The surface we are looking at belongs to a LytR/AlgR family response regulator transcription factor from Flavihumibacter, and our sequence may be just one domain of it. The binder, an antibody Fv, covers a patch of strands and loops where hydrophobic side chains lie among acidic and basic ones.

Here is the target: MRKDIFISSQNRIIRIKPEDIVLVEATREYRQIKTTSKNYLVHTPIIKLESILYPHGFLRVHRKFIIPISRISHVERKHVFLDDLEIPIGYSFYKNFLKQLDILL

And here is the starting antibody: VH: QVQLVESGGGVVQPGRSLRLSCAASGFSFSFYAMHWVRQAPGKGLEWVAIIYDGSGSKYYADSVKGRFTISRDNSKNTLHLQMNSLRAEDTAIYYCARDRLGGDRAKLSFVLFVWGQGTTVTVSS VL: QSVLTQPPSVSEAPRQRVTISCSGSSSNIGRNDVNWYQQFPGKAPKLLIYYDDEQPSGVSDRFSGSKSGTSASLAISGLQSEDEAYYYCAAYDDSLGTGVFGGGTKLTVL

Computed backbone of the complex, before any changes:
């Protein structure tokens, strides 16, 4: 059984279900955790978020992005799509990203 | 198909008001920050305003602050620009544009992935 | 007088490479990602490059972006007559608290 994710914000601890997370975006100062309902800002480094989210089926695909495999609709040469949302795949992330997918030929 | 369609442009006298609308389709409108960008005849692009998806925070270019109000209705997938106290220098084509991703911090978004065809506003005597 | 400075025009022969410069400051390009837009006469702008060097789906690899310090550059290789357009750089400016565009560059294919 995988544990849910908790975010400390404004003197409370908020439960986030991994299945509700649409993506994580890194900016200069913070990481935005975009969910189906609310968006959350954390100061946790993206490398640490990557390691925390990996057991929940998340992959880092770009210097700016961590995404859930479960929301991928399709993958192109330089982009992965979460329905209508195009996410760039960073050059250094591409090989490992593809290895994590069970691609049937 | 992802689409933005602007409407509400026209010819008005200085000091009057206009309300622009932008109808969005083909994507989850509420997930994206939305912008207005304008282009005066024969001139370059000028950013006008942004409204964010989450908090609904709004930011404006100095040239329009206090006169223009950006708003959105997520239930109707529409973006609006209320333009009051119009001036001749507001004459432009007004484009609706979708940002790549919105956040709660204005200074972090400015990737205009989807554009409408524009609606023309002319302010003249 | 744009916050981001671009040459008003550039020109080059077909099949050659052209670059378009964009000069800014530490409050915009130096801290924030640069995006590029292509605009044909009478048409809406189209996103060409974002996050300094990323291409949207459907944009040719002939278009590339780069950034060094407070300056950015758009390069177009294998120049074609269909590349004749206006090109705008853009970035967020921390000091103004807004997005800003360059003044635009008209590309002519000789």

Every structure and binding outcome you will meet is a computed prediction, not a measurement. Numbering runs sequentially along each chain rather than by an antibody scheme. I label the antibody's residues heavy or light, and residues with neither label belong to the target. Each round tries one mutation on the working design, meaning the best so far.

## Round 1: heavy p.Phe27Leu

We begin in CDR-H1, where heavy Phe27 rests against the target's Asp84. Grafting p.Phe27Leu onto the starting design leaves its predicted grip about the same. The leucine lies against neighbouring Asp83 instead, which suggests that this contact needs no aromatic ring. We keep the phenylalanine.

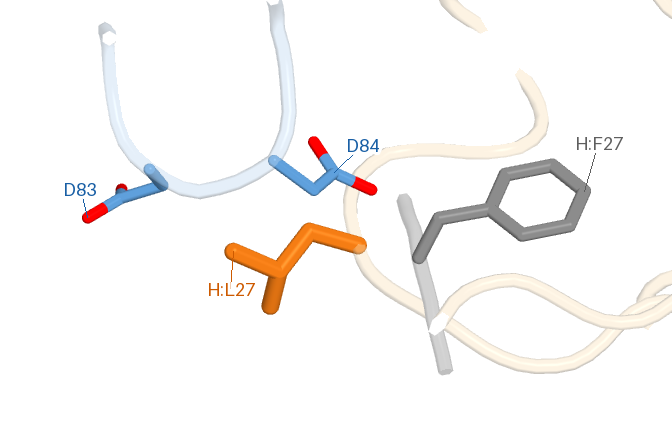
Heavy p.Phe27Leu beside target Asp83 and Asp84, with the old side chain in gray, the new one in orange and target residues in blue. These views use one predicted model apiece and draw its polar contacts as dashes; the description keeps to bonds found in a majority of the models.

## Round 2: light p.Tyr51Met

Light Tyr51, in CDR-L2, lies across Lys64, Phe65 and Pro88. For the p.Tyr51Met variant, predicted binding improves, and it becomes the working design.

Methionine keeps Lys64 and Phe65 but lets go of Pro88. Heavy Arg100 gains a salt bridge to Glu25 and loses its hydrogen bond to the Glu86 backbone, while heavy Asp53 leaves Asn39 and heavy Leu101 leaves Phe65. A flexible, nonpolar side chain may settle comfortably here, but such mixed changes offer no clear explanation.

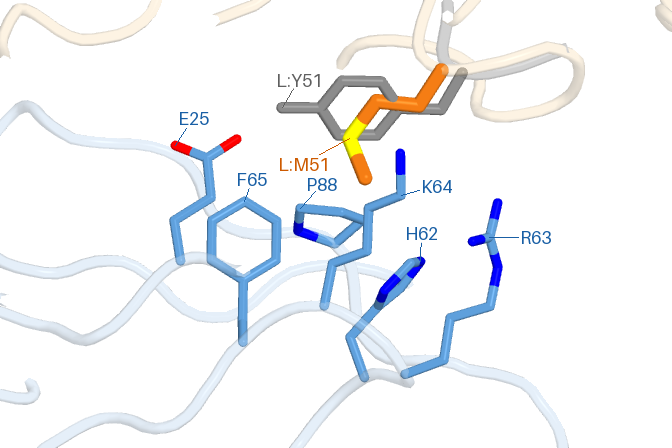
Light p.Tyr51Met with target Lys64, Phe65 and Pro88.

## Round 3: heavy p.Arg98Ile

Heavy Arg98, at the base of CDR-H3, starts out in a salt bridge with Asp84 but now only grazes it. It would seem that p.Arg98Ile leaves predicted affinity lower, so the arginine stays.

Isoleucine finds no lasting contact with the target. Heavy Arg100 trades Glu25 for the Glu86 backbone, and light Tyr50 gains a hydrogen bond to Glu86. Perhaps a positive charge near Asp84 helps even at a distance, or the arginine supports the loop's shape.

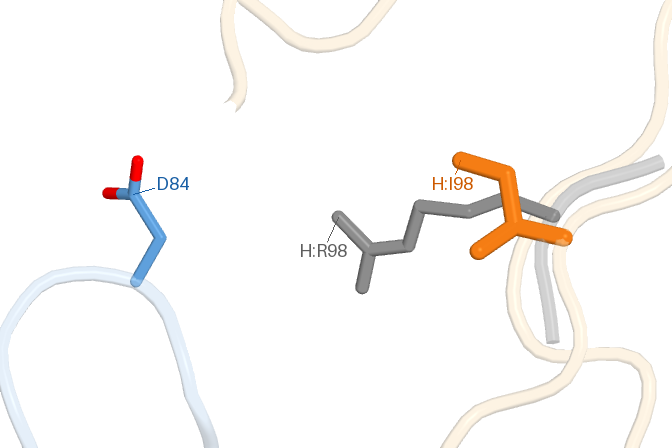
Heavy p.Arg98Ile near target Asp84.

## Round 4: heavy p.Tyr32Phe

In CDR-H1, heavy Tyr32 hydrogen-bonds to Asp84, and this mutation removes its hydroxyl. In terms of predicted binding, p.Tyr32Phe is neither a gain nor a loss.

The ring now sits against Asp84 and Leu85, heavy Ser28 takes up hydrogen bonding to Asp84, and heavy Phe31 reaches Leu85. The neighbours appear to cover for the missing hydroxyl. We stay with tyrosine.

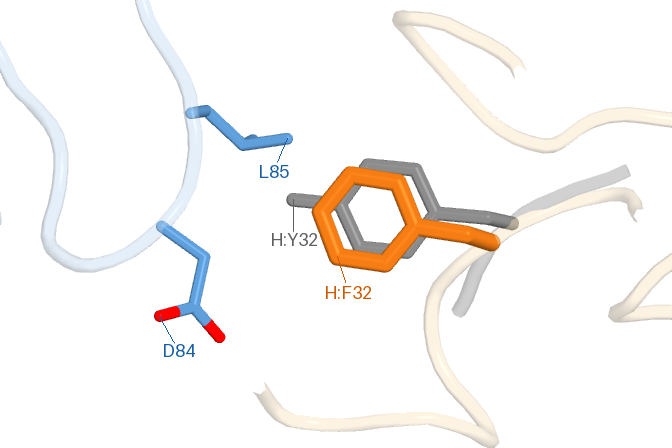
Heavy p.Tyr32Phe with target Asp84 and Leu85.

## Round 5: heavy p.Phe113Trp

Heavy Phe113, late in CDR-H3, leans on Glu86. With p.Phe113Trp included, the binder is expected to track the working design closely.

Tryptophan leans on the same residue. Light Ser57 shifts a hydrogen bond from Glu76 to Glu86, heavy Asp53 regains Asn39, and light Asp61 loses its salt bridge to Arg77. There seems to be room for the larger ring but little reward, and we leave it out.

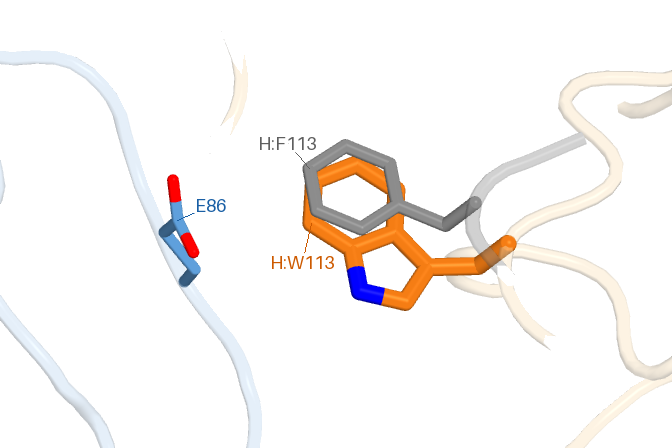
Heavy p.Phe113Trp against target Glu86.

## Round 6: heavy p.Phe27Pro

We return to heavy Phe27, which by now only brushes Asp84, and try p.Phe27Pro. Predicted affinity for the target: maintained. Proline touches Asp84, as does heavy Val2. With leucine and proline both tolerated, this position probably asks little of its side chain. The working design is unchanged.

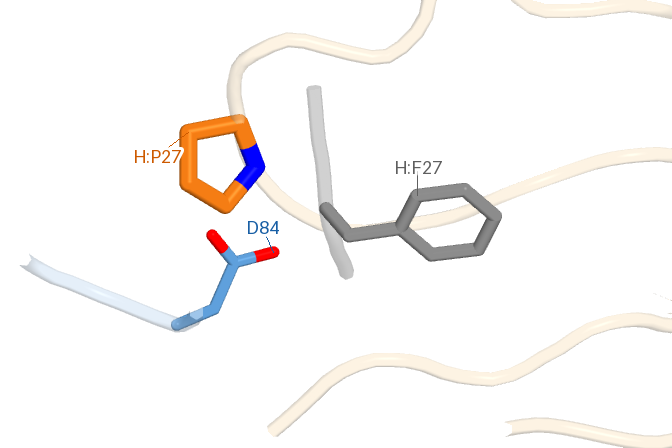
Heavy p.Phe27Pro beside target Asp84.

## Round 7: light p.Met51His

Light Met51 sits against Lys64 and Phe65. Grafting p.Met51His onto the working design sharply loosens its predicted grip, and we keep methionine.

Histidine holds on to Phe65 alone, while heavy Phe31 picks up Thr36 and heavy Asp53 bonds to Asn39. These small shifts hardly account for so large a drop. My inference is that a short, polar imidazole is costly to bury where methionine and tyrosine offer more nonpolar surface.

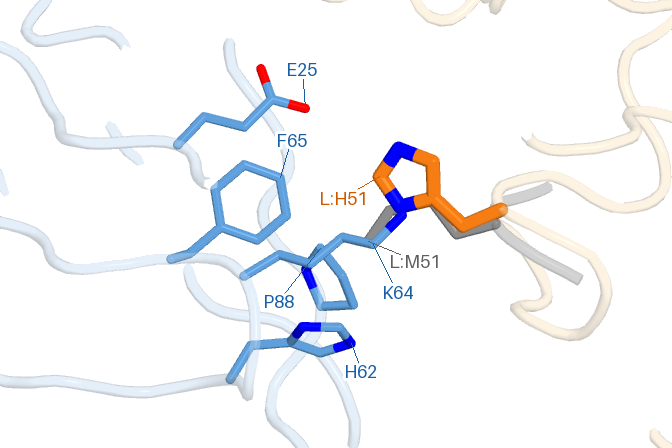
Light p.Met51His with target Lys64 and Phe65.

## Round 8: light p.Arg31Leu

In CDR-L1, light Arg31 lies against the target's Arg28, positive charge beside positive charge. For the p.Arg31Leu variant, predicted binding persists essentially unchanged.

Leucine keeps the contact without the charge, and heavy Asp53 again finds Asn39. The repulsion may cost little, perhaps because water screens it. The mutation is not carried forward.

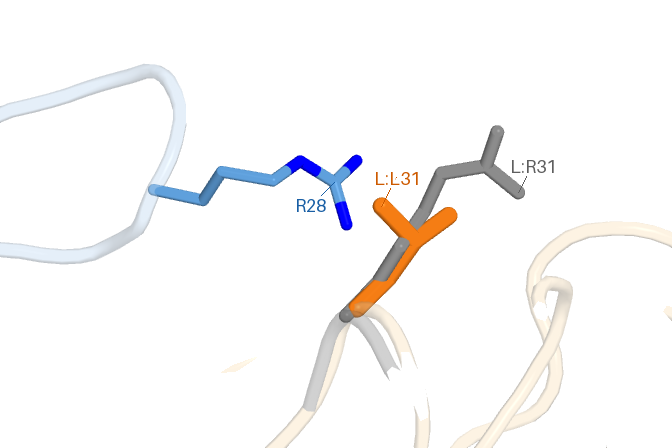
Light p.Arg31Leu beside target Arg28.

## Round 9: light p.Asp33Tyr

Further along that loop, light Asp33 forms a salt bridge with Lys64. It would seem that p.Asp33Tyr leaves predicted affinity where it was.

Tyrosine only skims Ala26 and Lys64, and light Asp61 loses its pairing with Arg77. Evidently these charge pairs can go at little predicted cost, possibly because water competes well for them. We retain aspartate.

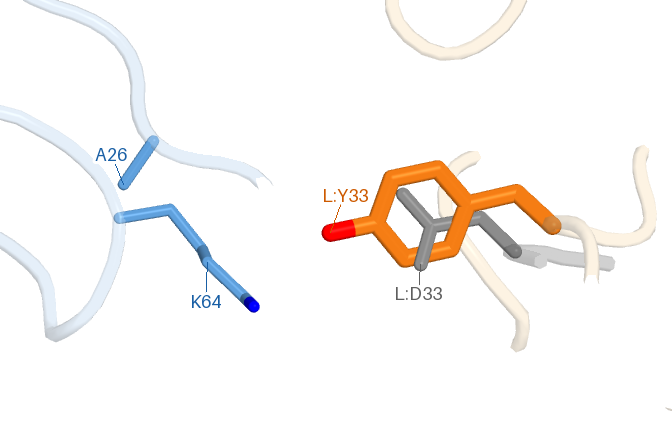
Light p.Asp33Tyr near target Ala26 and Lys64.

## Round 10: heavy p.Phe31Pro

Heavy Phe31, in CDR-H1, covers Val22 and Lys34 and makes a backbone hydrogen bond with Lys34. In terms of predicted binding, p.Phe31Pro is a step backward, so phenylalanine remains.

Proline makes no stable contact, and heavy Asp53 loses its salt bridge to Lys34. New hydrogen bonds, from heavy Gly102 to Asn39 and light Tyr50 to Glu86, do not compensate. Proline removes the aromatic ring and constrains the backbone at once, and either could be responsible.

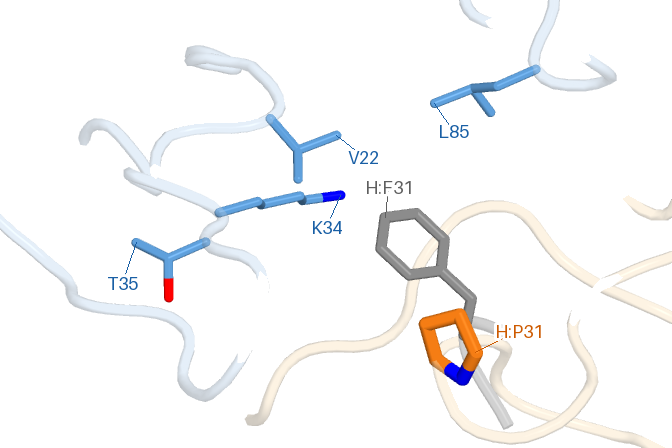
Heavy p.Phe31Pro with target Val22, Lys34 and Leu85.

## Round 11: light p.Pro56Lys

Light Pro56, in CDR-L2, makes only glancing contact with His79 and Glu86. With p.Pro56Lys included, the binder is expected to outbind the working design, and we adopt it.

Lysine forms a salt bridge with Glu86, and light Tyr50 now both rests on that glutamate and hydrogen-bonds to it. The likely reason is that a long, positive side chain reaches an acid that proline could not engage.

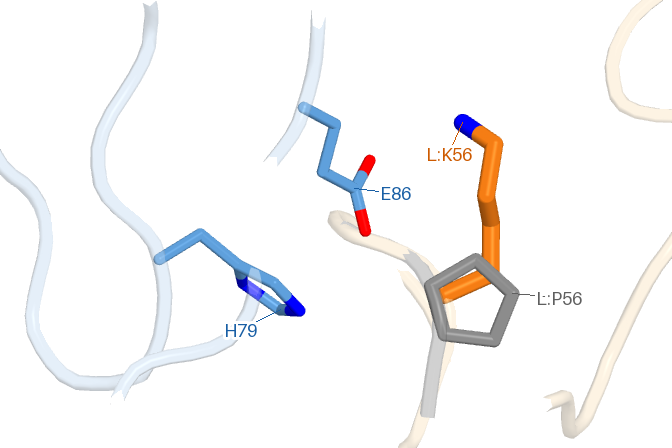
Light p.Pro56Lys with target His79 and Glu86.

## Round 12: light p.Glu54Leu

Nearby, light Glu54 hydrogen-bonds to His62 and lies against Pro88, and we try p.Glu54Leu. Predicted affinity for the target: worsened.

Leucine keeps Pro88 but cannot bond to His62. Light Tyr50 also stops packing against Glu86 and Pro88, and light Lys56 loses its salt bridge. The glutamate may hold this whole stretch in register, and we keep it.

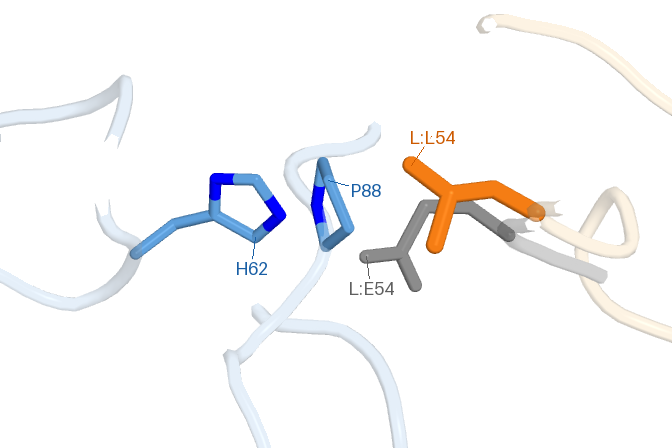
Light p.Glu54Leu with target His62 and Pro88.

## Round 13: heavy p.Gly102Asp

Heavy Gly102, in CDR-H3, just reaches Gln32, Lys34 and Asn39. Grafting p.Gly102Asp onto the working design leaves its predicted grip much as before.

The new residue makes a backbone hydrogen bond with Asn39 but no salt bridge to Lys34, and heavy Asp53 loses its own bridge to that lysine. Gain and loss may simply cancel, and glycine stays.

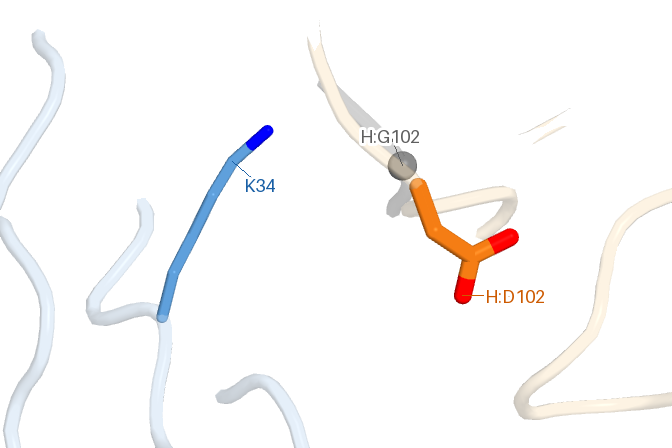
Heavy p.Gly102Asp near target Lys34.

## Round 14: heavy p.Asp104Asn

In the same loop, heavy Asp104 has only a faint contact with Gln32. For the p.Asp104Asn variant, modelled binding holds about steady. Asparagine makes a backbone hydrogen bond with Gln32, but the charge here apparently matters little. We move on without it.

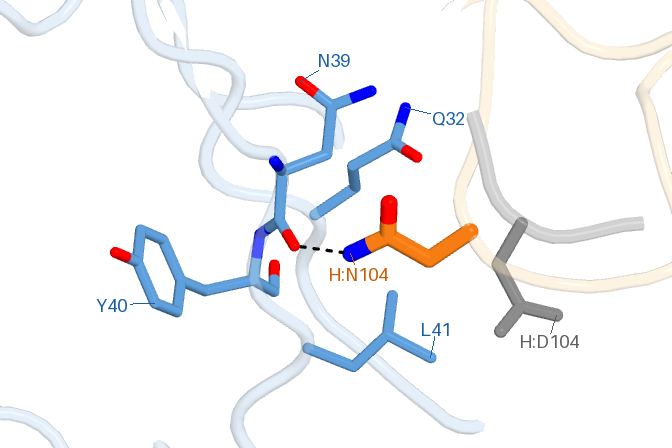
Heavy p.Asp104Asn with target Gln32, Asn39, Tyr40 and Leu41.

## Round 15: light p.Tyr50Arg

Light Tyr50, a framework residue just before CDR-L2, hydrogen-bonds to Glu86 and lies against both Glu86 and Pro88. It would seem that p.Tyr50Arg leaves predicted affinity far lower, so tyrosine keeps its place.

Arginine does form a salt bridge with Glu86, and it still touches Pro88. But light Lys56 loses its own bridge, and heavy Tyr32 no longer packs against Asp84. Probably the arginine displaces an existing partner of the glutamate while giving up a well-fitted ring.

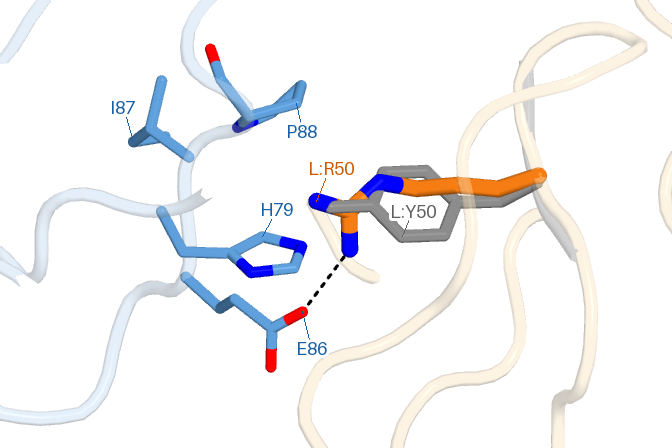
Light p.Tyr50Arg with target Glu86 and Pro88.

## Round 16: heavy p.Arg100His

Heavy Arg100, in CDR-H3, currently forms a salt bridge with Glu25. In terms of predicted binding, p.Arg100His is an improvement, and it joins the working design.

Histidine settles against Phe65 and hydrogen-bonds to the Glu86 backbone. Heavy Leu101 returns to Phe65, and heavy Phe31 and heavy Tyr32 close onto Leu85. Light Tyr50 gives up its packing on Glu86, and light Ser57 its bond to Glu76. The compact ring plausibly lets the heavy chain sit closer to the hydrophobic patch, outweighing the lost salt bridge.

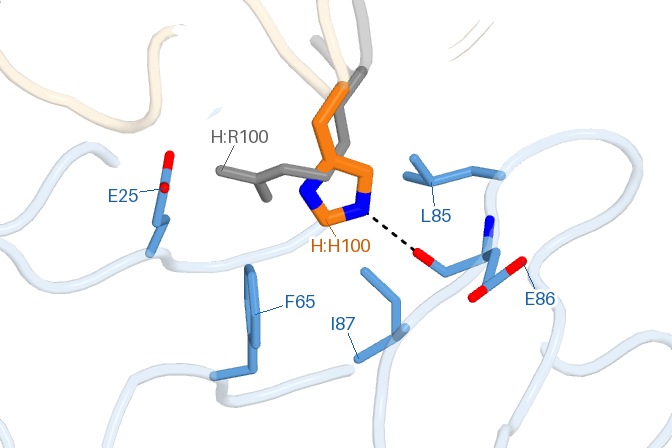
Heavy p.Arg100His with target Glu25, Phe65, Leu85 and Glu86.

## Round 17: light p.Met51Tyr

Light Met51 now touches only Phe65, and this mutation restores the original residue. With p.Met51Tyr included, the binder is expected to keep pace with the working design, so methionine stays.

Tyrosine spans Lys64, Phe65 and Pro88 and makes a backbone hydrogen bond with Arg63. Light Asp33 and light Asp52 pair with Arg63, and light Arg31 bonds to Arg28. Meanwhile heavy Phe27, heavy Tyr32 and heavy Arg98 lose their contacts with Asp84. One side seems to gain what the other loses, and methionine's earlier advantage apparently depends on its surroundings.

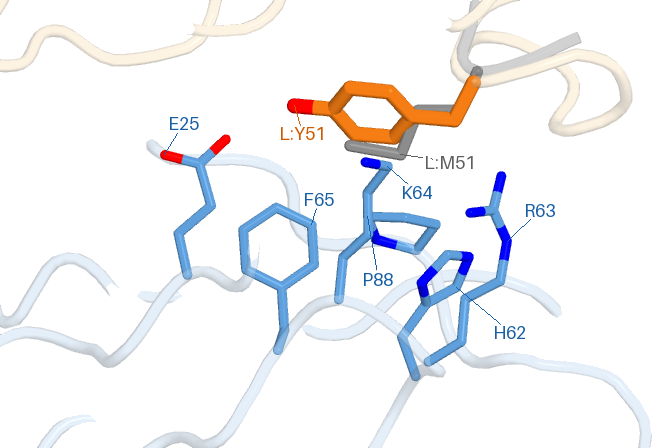
Light p.Met51Tyr with target Arg63, Lys64, Phe65 and Pro88.

## What the target wants

The best design overall carries light p.Tyr51Met, light p.Pro56Lys and heavy p.Arg100His. It is predicted to bind far better than the starting antibody, with a confidently modelled interface.

Here is its sequence: VH: QVQLVESGGGVVQPGRSLRLSCAASGFSFSFYAMHWVRQAPGKGLEWVAIIYDGSGSKYYADSVKGRFTISRDNSKNTLHLQMNSLRAEDTAIYYCARDHLGGDRAKLSFVLFVWGQGTTVTVSS VL: QSVLTQPPSVSEAPRQRVTISCSGSSSNIGRNDVNWYQQFPGKAPKLLIYMDDEQKSGVSDRFSGSKSGTSASLAISGLQSEDEAYYYCAAYDDSLGTGVFGGGTKLTVL

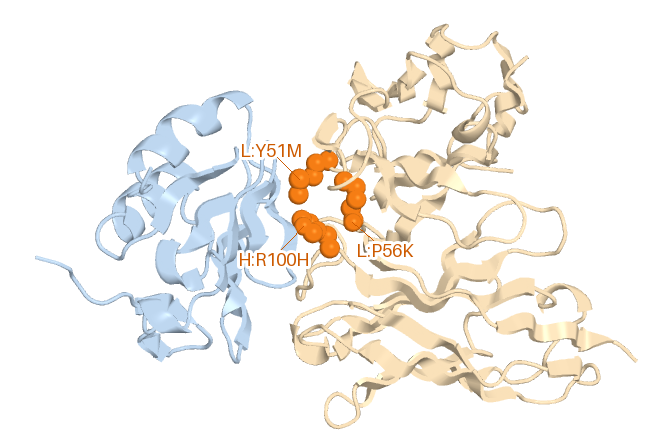
The whole final complex, with the target in pale blue, the binder in pale orange and the side chains that differ from the start as orange spheres.

The predictions favor close packing over Phe65 and Leu85. That means a compact histidine at heavy 100, methionine or tyrosine at light 51, and phenylalanine at heavy 31, which also covers Val22 and Lys34. Heavy Leu101 lies across this same patch, though it is never varied here.

Around that patch, they favor polar partners: heavy Arg98 for Asp84, light Glu54 for His62, and light Tyr50 for Glu86 and Pro88. Lysine beats proline at light 56, although its salt bridge to Glu86 does not feature in the final model. Heavy 27, 32, 102, 104 and 113, and light 31 and 33, tolerate the substitutions tried without clear gain.

Above all, the predictions argue against histidine at light 51 and arginine at light 50, and then against proline at heavy 31, isoleucine at heavy 98 and leucine at light 54. On this surface, they favor a new salt bridge only when it leaves the surrounding packing and pairing intact.